Q: What surface of the target does the binder cover?

A: It covers a mostly nonpolar patch of loops, flanked by a strand edge and an alanine-rich helix face, with a few acidic residues around it. The target is the enamine deaminase RidA from unclassified Arthrobacter, and the binder is an antibody Fv. Nothing here was tested in the laboratory: the structures and the effects on binding are all a model's predictions.

Target sequence: MKRKLEAATVGPFSAGIISDGICYLSAQGGLDPMTGDVVPGGIRAETRQAMENIAAILASGGMTLDDVLTVTCYLTDISEWPAMNEEYASHFGADQILPARTAVAVAALPLNLRIEIAATARAPR

Starting design: VH: EVQLVESGGGLVQPGGSLRLSCAASGFAFNVFGIHWVRQAPGKGLEWVASIDPYSGRTSYADSVKGRFTISADTSKNTAYLQMNSLRAEDTAVYYCARINFSGGVSGGGGGGFAYWGQGTLVTVSS VL: DIQMTQSPSSLSASVGDRVTITCRASQSVGNGVAWYQQKPGKAPKLLIYSASNLQSGVPSRFSGSRSGTDFTLTISSLQPEDFATYYCQQHYGYTRTFGQGTKVEIK

In silico complex, binder last:
């Protein structure tokens, strides 16, 4: 049965959808949950906030980053990949099985974001 | 439906303390920042403090910094404003508010306060 | 703190009039300005966010615009229910500052 995670969005989409034991998340950028603005500090700060936003949305459904199965990182500048990767890696523990990941460059992201991160996760049955 | 309900207002003497609560329902509490805004009788709006309930990060207006502490308890879906060293100029209706967007969602933008409680009155009087 | 200077402090207008209210930021805030309507005894209601975006459920007679650090709320044809006080607010970064308010009275 299809169900929605409880998070509001601006547009005609859900923050997350659970069906058949899988959670499908909308892409998350480095937007401050208090302001709605892009966080200052460049790619590292935006990656940190995007990962925190993913974790917060997952927590609303009883999940954690350990439940993440796939990740797609969309960058506007591929040269920032090493800095993004260092910040990204810091969100996982030494014993965690890491998600499958794709990282690609795109022409642009909304709000002049440097990164957006899409994810899927296993959901509690 | 999104609801924010303030409580804890009342009469207090200068120098005293009071704790306000903002009970939230109808949304994922840890995904949205919670904000306190006050309005003195016959006066305009003044932002007081904000918290990100997930990370615990806070910010404060200069007028209350050092005297007020905002906190959140995600297990109770409630934010708190601890007000210490109260002064007559802290007399106001205190609202809690939430922005119109969850953080990090593509196509988002802006941070207007779309949801407000009904307010709770704090009176600081000798 | 970023100061928001709102003008006028009050105005009177007739039903059907075009009404404009302005707000000037003391420094650049990008598009980070919201507009609110407040009626006596009620909490504020969000009208416009990010300078020009209409909040869901707000009538299309309300609009916002930006020129540099100057922001404008426009009511294209004033209605009797638009009698209220209006506030601008900067929401740039992690501080928030409101203008002093503009009371709109219907003649």
């Amino acid at each position: 049965m299809k169900r929605k995670l409880e998070a509001a969005t601006v547009g005609p989409f859900s923050a997350g959808i659970i069906s058949d034991g899988i959670c499908y998340l909308s892409a998350q950028g480095g937007l401050d949950p208090m302001t709605g603005d892009v966080v200052p500090g460049g790619i590292r700060a935006e990656t940190r906030q995007a990962m925190e936003n993913i974790a917060a949305i997952l927590a609303s459904g009883g999940m954690t980053l350990d439940d993440v199965l796939t990740v797609t990182c969309y960058l506007t500048d591929i040269s920032e990949w090493p800095a993004m990767n260092e910040e990204y890696a810091s969100h996982f523990g030494a014993d965690q099985i890491l998600p499958a990941r794709t990282a690609v460059a795109v022409a642009a992201l909304p709000l002049n974001l440097r990164i957006e991160i899409a994810a899927t996760a296993r959901a509690p049955r | 439906e999104v609801q924010l309900v303030e409580s804890g207002g009342g009469l207090v003497q200068p120098g005293g303390s009071l704790r306000l609560s903002c009970a939230a329902s109808g949304f994922a509490f840890n995904v949205f920042g919670i904000h306190w805004v006050r309005q003195a009788p016959g006066k305009g709006l003044e932002w007081v403090a904000s918290i990100d309930p997930y990370s615990g990060r806070t910010s404060y207006a200069d007028s209350v910094k050092g005297r007020f502490t905002i906190s959140a308890d995600t297990s109770k879906n409630t934010a708190y404003l601890q007000m210490n060293s109260l002064r007559a100029e802290d007399t106001a209706v205190y609202y809690c508010a939430r922005i119109n967007f969850s953080g990090g969602v593509s196509g988002g933008g802006g941070g207007g306060f779309a949801y407000w409680g009904q307010g709770t009155l704090v009176t600081v009087s000798s | 703190d970023i100061q928001m200077t709102q003008s006028p402090s009050s105005l009177s207008a007739s039903v059907g009039d075009r009404v404009t209210i302005t707000c000037r930021a003391s420094q650049s805030v990008g598009n980070g300005v919201a507009w609110y309507q407040q009626k006596p005894g009620k909490a504020p209601k969000l009208l416009i966010y990010s300078a020009s975006n209409l909040q869901s459920g707000v009538p299309s007679r309300f609009s916002g615009s930006r020129s540099g650090t100057d922001f404008t709320l426009t009511i294209s044809s004033l209605q009797p229910e638009d009698f209220a006080t209006y506030y601008c607010q900067q929401h740039y970064g992690y501080t928030r500052t409101f203008g002093q308010g503009t009371k709109v009275e219907i003649k």

Q: How does the starting design hold on?

A: Residues are numbered sequentially along each chain. In the model, heavy-chain Ala28 and Gly33 form backbone hydrogen bonds with target Glu6 and Pro33. Heavy-chain Val31 and Tyr54 lie on the helix at Ala56. Heavy-chain Asp52, Arg57 and Ile99 surround target Met34, and Arg57 also forms a salt bridge with target Asp32. In CDR-H3, Phe101 covers target Val10 and Ser102 bonds to Ala8. Light-chain Arg96 bonds to the backbone of Met34. This is the first working design.

## Design 1: heavy-chain Gly33, Ser50, Val105, Ser106

Q: Are heavy-chain Gly33 to Ala, Ser50 to Gly, Val105 to Phe and Ser106 to Leu likely to hurt the interaction with the target?

A: Yes, they likely hurt it badly, and the working design stays. Gly33, in CDR-H1, bonds to target Pro33 through its backbone; Ser50 brushes Met34, and Val105 and Ser106 lie lightly against Phe13. The model cannot place the new side chains reliably. Perhaps the larger ones crowd a close fit, but the four effects cannot be separated.

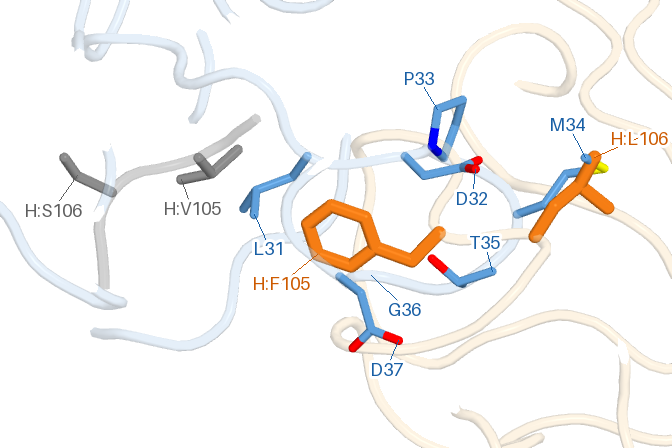
Close-up of heavy-chain Val105 to Phe and Ser106 to Leu laid onto the earlier design's pose, old side chains gray, new ones orange, and target residues including Leu31, Met34 and Asp37 blue. Throughout, dashed lines are the polar contacts of just the one model drawn; the text follows the consensus of the predictions, so the two can differ.

## Design 2: heavy-chain Tyr54, Gly107, Gly110 and light-chain Tyr49

Q: How do heavy-chain Tyr54 to Asn, Gly107 to Leu and Gly110 to Val, with light-chain Tyr49 to Phe, change affinity for the target?

A: They probably lower it by a wide margin, so none is kept. Heavy-chain Tyr54, in CDR-H2, covers target Ala55 and Ala56. Gly107 and Gly110 only graze Val10 and the Thr35 turn, and light-chain Tyr49 has no lasting contact. The new contacts are uncertain. One possible reason is that the shorter, polar Asn covers the alanines less well than Tyr.

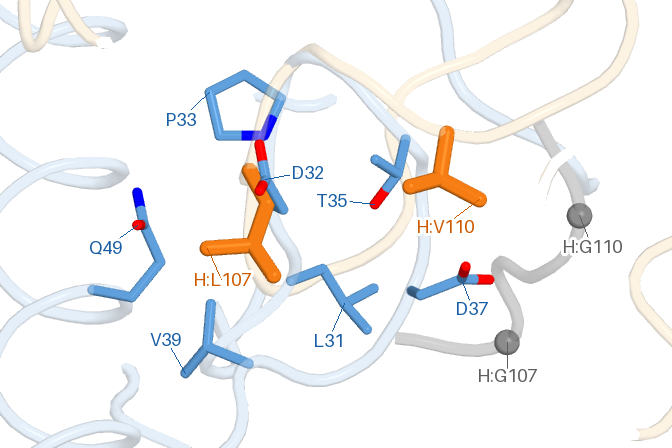
Close-up of heavy-chain Gly110 to Val and Gly107 to Leu laid onto the earlier design's pose, with target residues including Leu31, Pro33, Thr35 and Gln49.

## Design 3: heavy-chain Asp52 and Gly107

Q: After heavy-chain Asp52 to Asn and Gly107 to Leu, does the binder bind the target more or less avidly?

A: Less avidly, the model suggests, and the working design is unchanged. Asp52, in CDR-H2, rests on target Pro33 and Met34, while Gly107, in CDR-H3, skims Val10. No reliable pose shows what Asn52 or Leu107 does. Leucine's added bulk in a tight loop may be a problem, but the pair does not reveal which replacement matters.

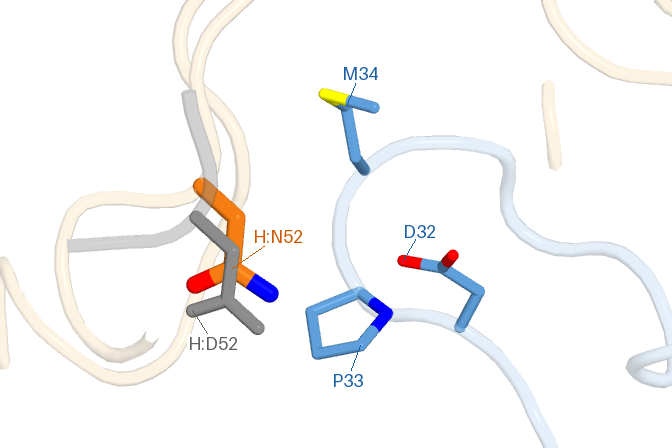
Close-up of heavy-chain Asp52 to Asn beside target Asp32, Pro33 and Met34.

## Design 4: heavy-chain Gly33, Gly108, Gly109 and light-chain Tyr49

Q: Up, down, or flat: predicted binding after heavy-chain Gly33 to Arg, Gly108 to Glu and Gly109 to Pro, with light-chain Tyr49 to Asp?

A: Down, and steeply; all four are dropped. Heavy-chain Gly33 pairs with the backbone of target Pro33, Gly108 and Gly109 pass close to Leu111, and light-chain Tyr49 has no steady partner. The model gives no dependable placement for the replacements. Arginine is very large for a spot where glycine fits closely, which may contribute.

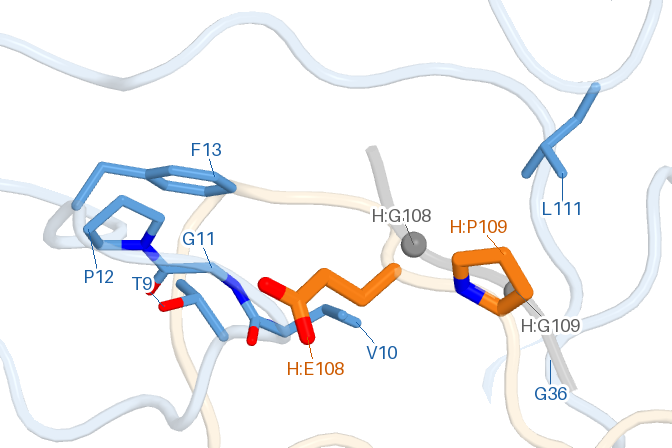
Close-up of heavy-chain Gly109 to Pro and Gly108 to Glu laid onto the earlier design's pose, with target residues including Val10, Phe13, Gly36 and Leu111.

## Design 5: heavy-chain Asn30 and Gly110

Q: Does the binder bind the target better with heavy-chain Asn30 to His and Gly110 to Leu?

A: No, much worse by prediction, and neither is carried forward. Asn30, in CDR-H1, lightly meets the helix at target Ala56, Ala59 and Ser60. Gly110, in CDR-H3, skirts Thr35 and Gly36. Where His30 and Leu110 settle is unclear. Both are bulkier than what they replace, so crowding is a plausible cause.

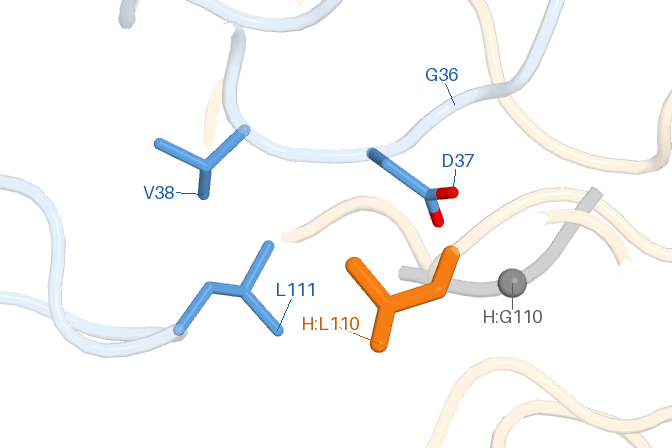
Close-up of heavy-chain Gly110 to Leu near target Gly36, Asp37, Val38 and Leu111.

## Design 6: heavy-chain Ser102, Gly104, Gly108, Gly109

Q: What's the predicted binding verdict on heavy-chain Ser102 to Trp, Gly104 to Ser, Gly108 to Phe and Gly109 to Tyr?

A: Unfavorable: far weaker binding, so the working design stands. All four lie in CDR-H3. Ser102 hydrogen-bonds to target Ala8 through both backbone and side chain, while the glycines only skim nearby loops. The model cannot settle the new contacts. Three large aromatic rings may be too much for this loop, and Trp lacks the hydroxyl that Ser102 uses.

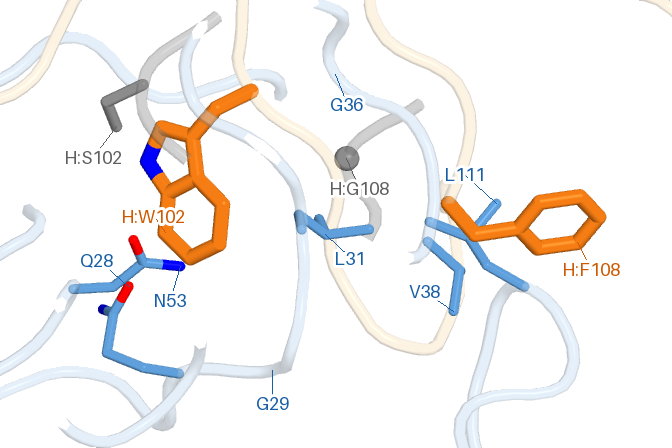
Close-up of heavy-chain Gly108 to Phe and Ser102 to Trp laid onto the earlier design's pose, with target residues including Gln28, Leu31, Asn53 and Leu111.

## Design 7: heavy-chain Ala28 and Asp52

Q: Are heavy-chain Ala28 to Leu and Asp52 to Asn likely to hurt the interaction with the target?

A: No, they should actually help, and both enter the working design. Ala28 had only a backbone bond to target Glu6; Leu28 instead lies against Leu5, Glu6 and Ser60. Asn52 keeps Met34 but gives up Pro33. Tyr54 also reaches Ala59, while Gly111 loses its backbone bond to Thr35. Leucine's larger nonpolar surface may explain part of the gain, though the pair shares the credit.

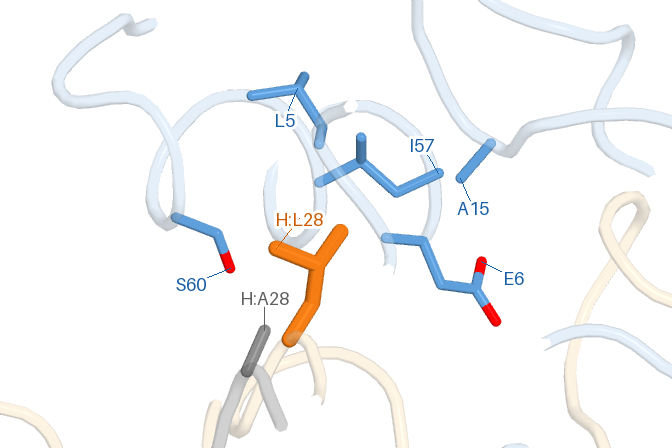
Close-up of heavy-chain Ala28 to Leu near target Leu5, Glu6, Ala15, Ile57 and Ser60.

## Design 8: heavy-chain Gly26 and Ser59

Q: How do heavy-chain Gly26 to Pro and Ser59 to Leu change affinity for the target?

A: They probably lower it sharply, and the working design is kept. Gly26, in CDR-H1, only grazes target Ala7, and Ser59, in CDR-H2, only grazes Met34. No trustworthy new contacts emerge. Proline is rigid where glycine is flexible, so it may disturb the loop, but the old contacts alone do not explain so large a drop.

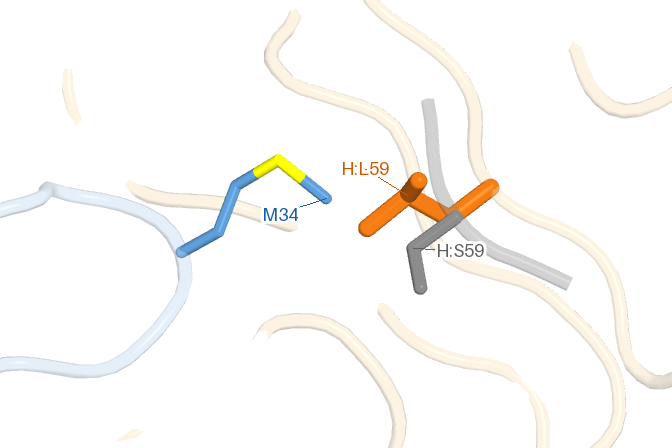
Close-up of heavy-chain Ser59 to Leu beside target Met34.

## Design 9: heavy-chain Tyr54 and light-chain Gly32

Q: After heavy-chain Tyr54 to His and light-chain Gly32 to Lys, does the binder bind the target more or less avidly?

A: More avidly, it seems, and both carry forward. Heavy-chain His54 still covers target Ala55 and Ala56 but gives up Glu52 and Ala59. Light-chain Gly32, in CDR-L1, had no steady contact, whereas Lys32 forms a salt bridge with target Asp37. That pairing of opposite charges is a likely source of the gain, though the design does not isolate it.

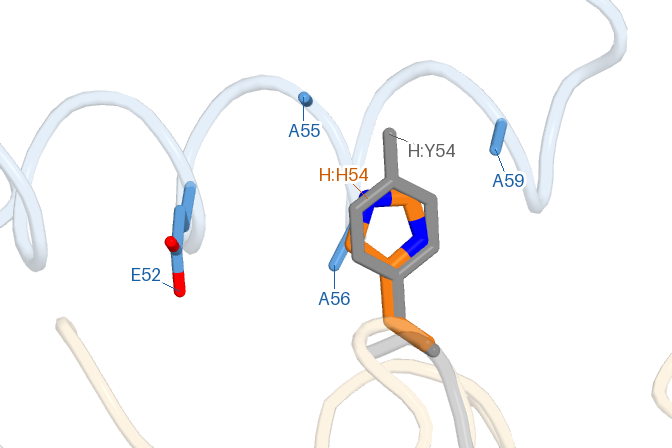
Close-up of heavy-chain Tyr54 to His near target Glu52, Ala55, Ala56 and Ala59.

## Design 10: heavy-chain Asn30 and Gly107

Q: Up, down, or flat: predicted binding after heavy-chain Asn30 to Ser and Gly107 to Ala?

A: Down, so neither is kept. Asn30 bonds to the backbone of target Ala56 through its side chain; Ser30 still touches Ala56 but loses that bond. Ala107 trades a slight touch on Leu111 for one on Phe13. Elsewhere, His35 loses its bond to Met34 and Phe101 leaves Val10, while Val105 gains Glu116. Serine's shorter reach may matter, but the effects remain combined.

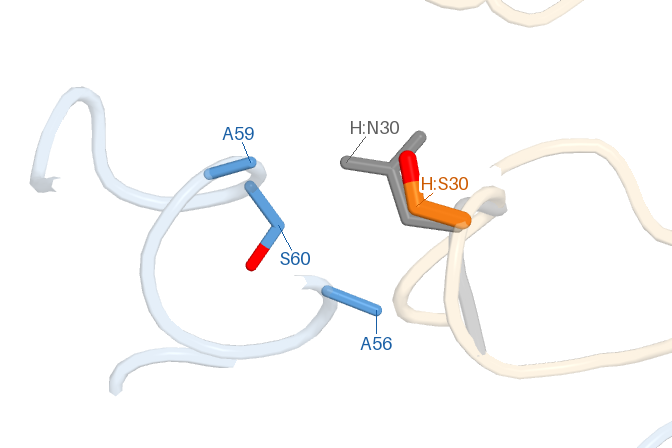
Close-up of heavy-chain Asn30 to Ser near target Ala56, Ala59 and Ser60.

## Design 11: heavy-chain Gly108 and light-chain Gly93

Q: Does the binder bind the target better with heavy-chain Gly108 to Ala and light-chain Gly93 to Ser?

A: No, worse by prediction, and the working design remains. Heavy-chain Ala108 adds faint touches on target Val10 and Leu31 to the one on Leu111. Light-chain Ser93 loses a faint touch on Thr35. Meanwhile, heavy-chain Val105 lets go of Phe13 and light-chain Tyr94 lets go of Met34. Losing that nonpolar cover probably outweighs the small gains.

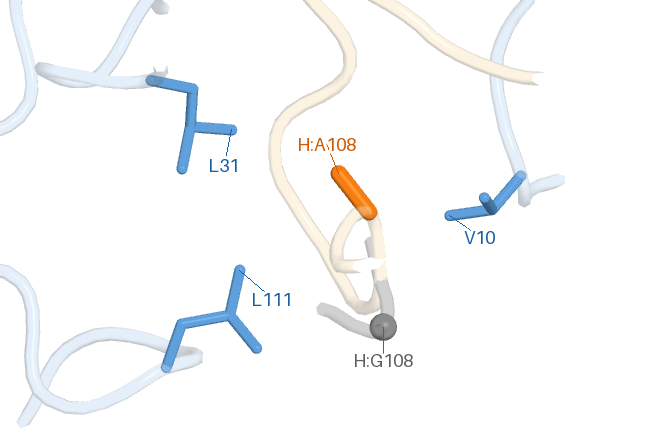
Close-up of heavy-chain Gly108 to Ala near target Val10, Leu31 and Leu111.

## Design 12: heavy-chain Val31, Phe101, Gly103, Val105

Q: What's the predicted binding verdict on heavy-chain Val31 to Ala, Phe101 to Tyr, Gly103 to Leu and Val105 to Thr?

A: Favorable: stronger binding, and all four join the working design. Ala31 keeps only light touches on the helix. Tyr101 moves from target Val10 to Leu31 and Pro33, and Leu103 fills in against Ala15 and Ile57. Thr105 exchanges Phe13 for hydrogen bonds to Ala27 and Glu116. Threonine's hydroxyl suits polar Glu116 better than valine does, a likely contribution among four inseparable ones.

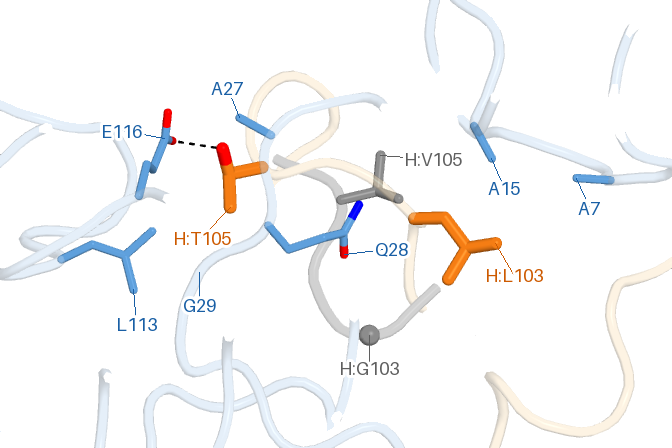
Close-up of heavy-chain Val105 to Thr and Gly103 to Leu near target residues including Ala15, Ala27, Gln28 and Glu116.

## Design 13: heavy-chain Ala31 and Leu103

Q: Are heavy-chain Ala31 to Phe and Leu103 to Ala likely to hurt the interaction with the target?

A: Yes, they likely hurt it severely, so both are rejected. Phe31 presses on target Pro33, Asn53, Ala56 and Ile57, and Leu28 gains Ile57. But Ala103 loses Ala15 and Ile57, keeping only a backbone bond to Gln28. Asn30 also leaves Ala56, and Gly33 loses its bond to Pro33. Phenylalanine's bulk may displace these neighbors, though the shorter Ala103 could matter too.

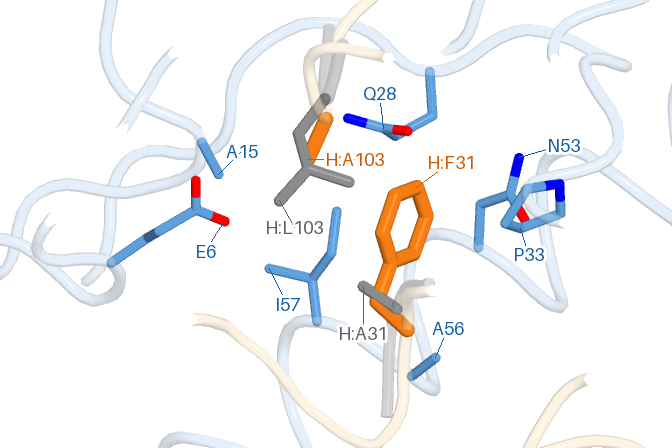
Close-up of heavy-chain Leu103 to Ala and Ala31 to Phe near target residues including Ala15, Gln28, Pro33 and Ile57.

## Design 14: heavy-chain Gly104 and Gly111

Q: How do heavy-chain Gly104 to Lys and Gly111 to Leu change affinity for the target?

A: They probably lower it, and the working design stays. Gly104 skims target Phe13, Ser26, Ala27 and Gln28; Lys104 finds no steady contact. Leu111 still only touches Thr35. Arg57 gains a bond to Gln49 and Tyr101 gains Gly36, but Thr105 loses its backbone bond to Ala27. A long, charged lysine may fit poorly in this close-packed stretch.

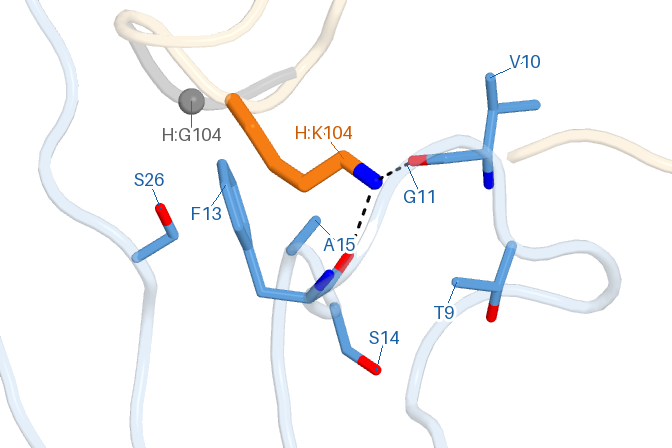
Close-up of heavy-chain Gly104 to Lys near target residues including Val10, Phe13, Ala15 and Ser26.

## Design 15: heavy-chain Leu28 and Thr58

Q: After heavy-chain Leu28 to Pro and Thr58 to Leu, does the binder bind the target more or less avidly?

A: Less avidly, it seems, and neither is adopted. Pro28 stays on target Leu5 and Glu6 but loses Ser60. Leu58 loses Thr58's slight touch on Met34, while Leu103 gains Glu6. Proline is smaller and stiffer than leucine, so it may cover this edge less well, though the share due to position 58 is unknown.

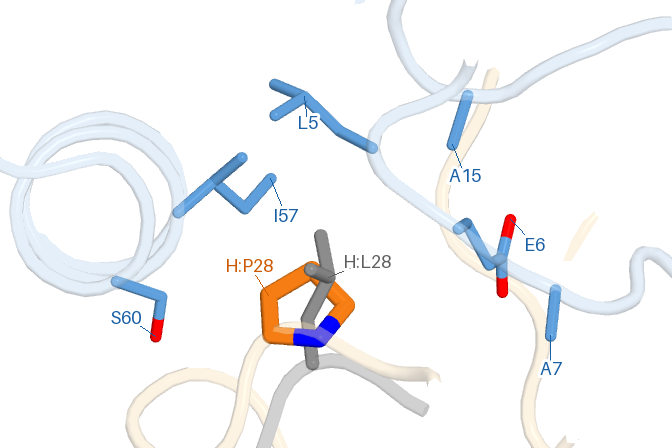
Close-up of heavy-chain Leu28 to Pro near target residues including Leu5, Glu6, Ile57 and Ser60.

## The overall best

Q: Which design finishes ahead?

A: The twelfth, which is predicted to bind far better than the start. It carries heavy-chain Leu28, Ala31, Asn52, His54, Tyr101, Leu103 and Thr105, plus light-chain Lys32.

Final design: VH: EVQLVESGGGLVQPGGSLRLSCAASGFLFNAFGIHWVRQAPGKGLEWVASINPHSGRTSYADSVKGRFTISADTSKNTAYLQMNSLRAEDTAVYYCARINYSLGTSGGGGGGFAYWGQGTLVTVSS VL: DIQMTQSPSSLSASVGDRVTITCRASQSVGNKVAWYQQKPGKAPKLLIYSASNLQSGVPSRFSGSRSGTDFTLTISSLQPEDFATYYCQQHYGYTRTFGQGTKVEIK

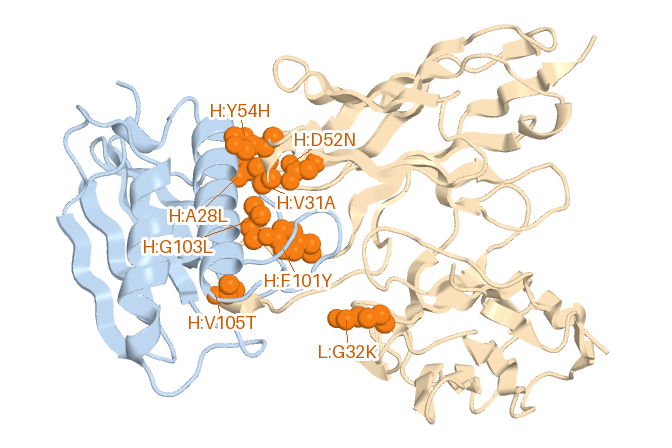
The whole final complex, target pale blue and binder pale orange, with the side chains that differ from the start shown as orange spheres.

## What this target wants

Q: What do the predictions favor in a binder for this surface?

A: They favor nonpolar cover at the edges of the patch. Heavy-chain Leu28 suits target Leu5 and Glu6, and Leu103 suits Ala15 and Ile57; the designs that shorten either one score as weaker, though always alongside a second replacement. Tyr101 on Leu31 and Pro33 belongs to the best combination.

They also favor polar groups where a partner waits: heavy-chain Thr105 for target Glu116, and light-chain Lys32 for Asp37. Heavy-chain Asn30 is best left alone, since His and Ser both appear in weaker designs.

Small residues seem to belong where the chains run close. Every design that replaces heavy-chain Gly33, or a glycine from 107 to 111, is predicted to be weaker, even when the newcomer is only alanine. Position 31 appears in the best design as Ala and in a much weaker one as Phe.

Some lessons stay open. Asn52 appears in both a weaker and a stronger design, so its partners matter. At position 54, His features in a gain and Asn in a large loss, but neither was tried alone.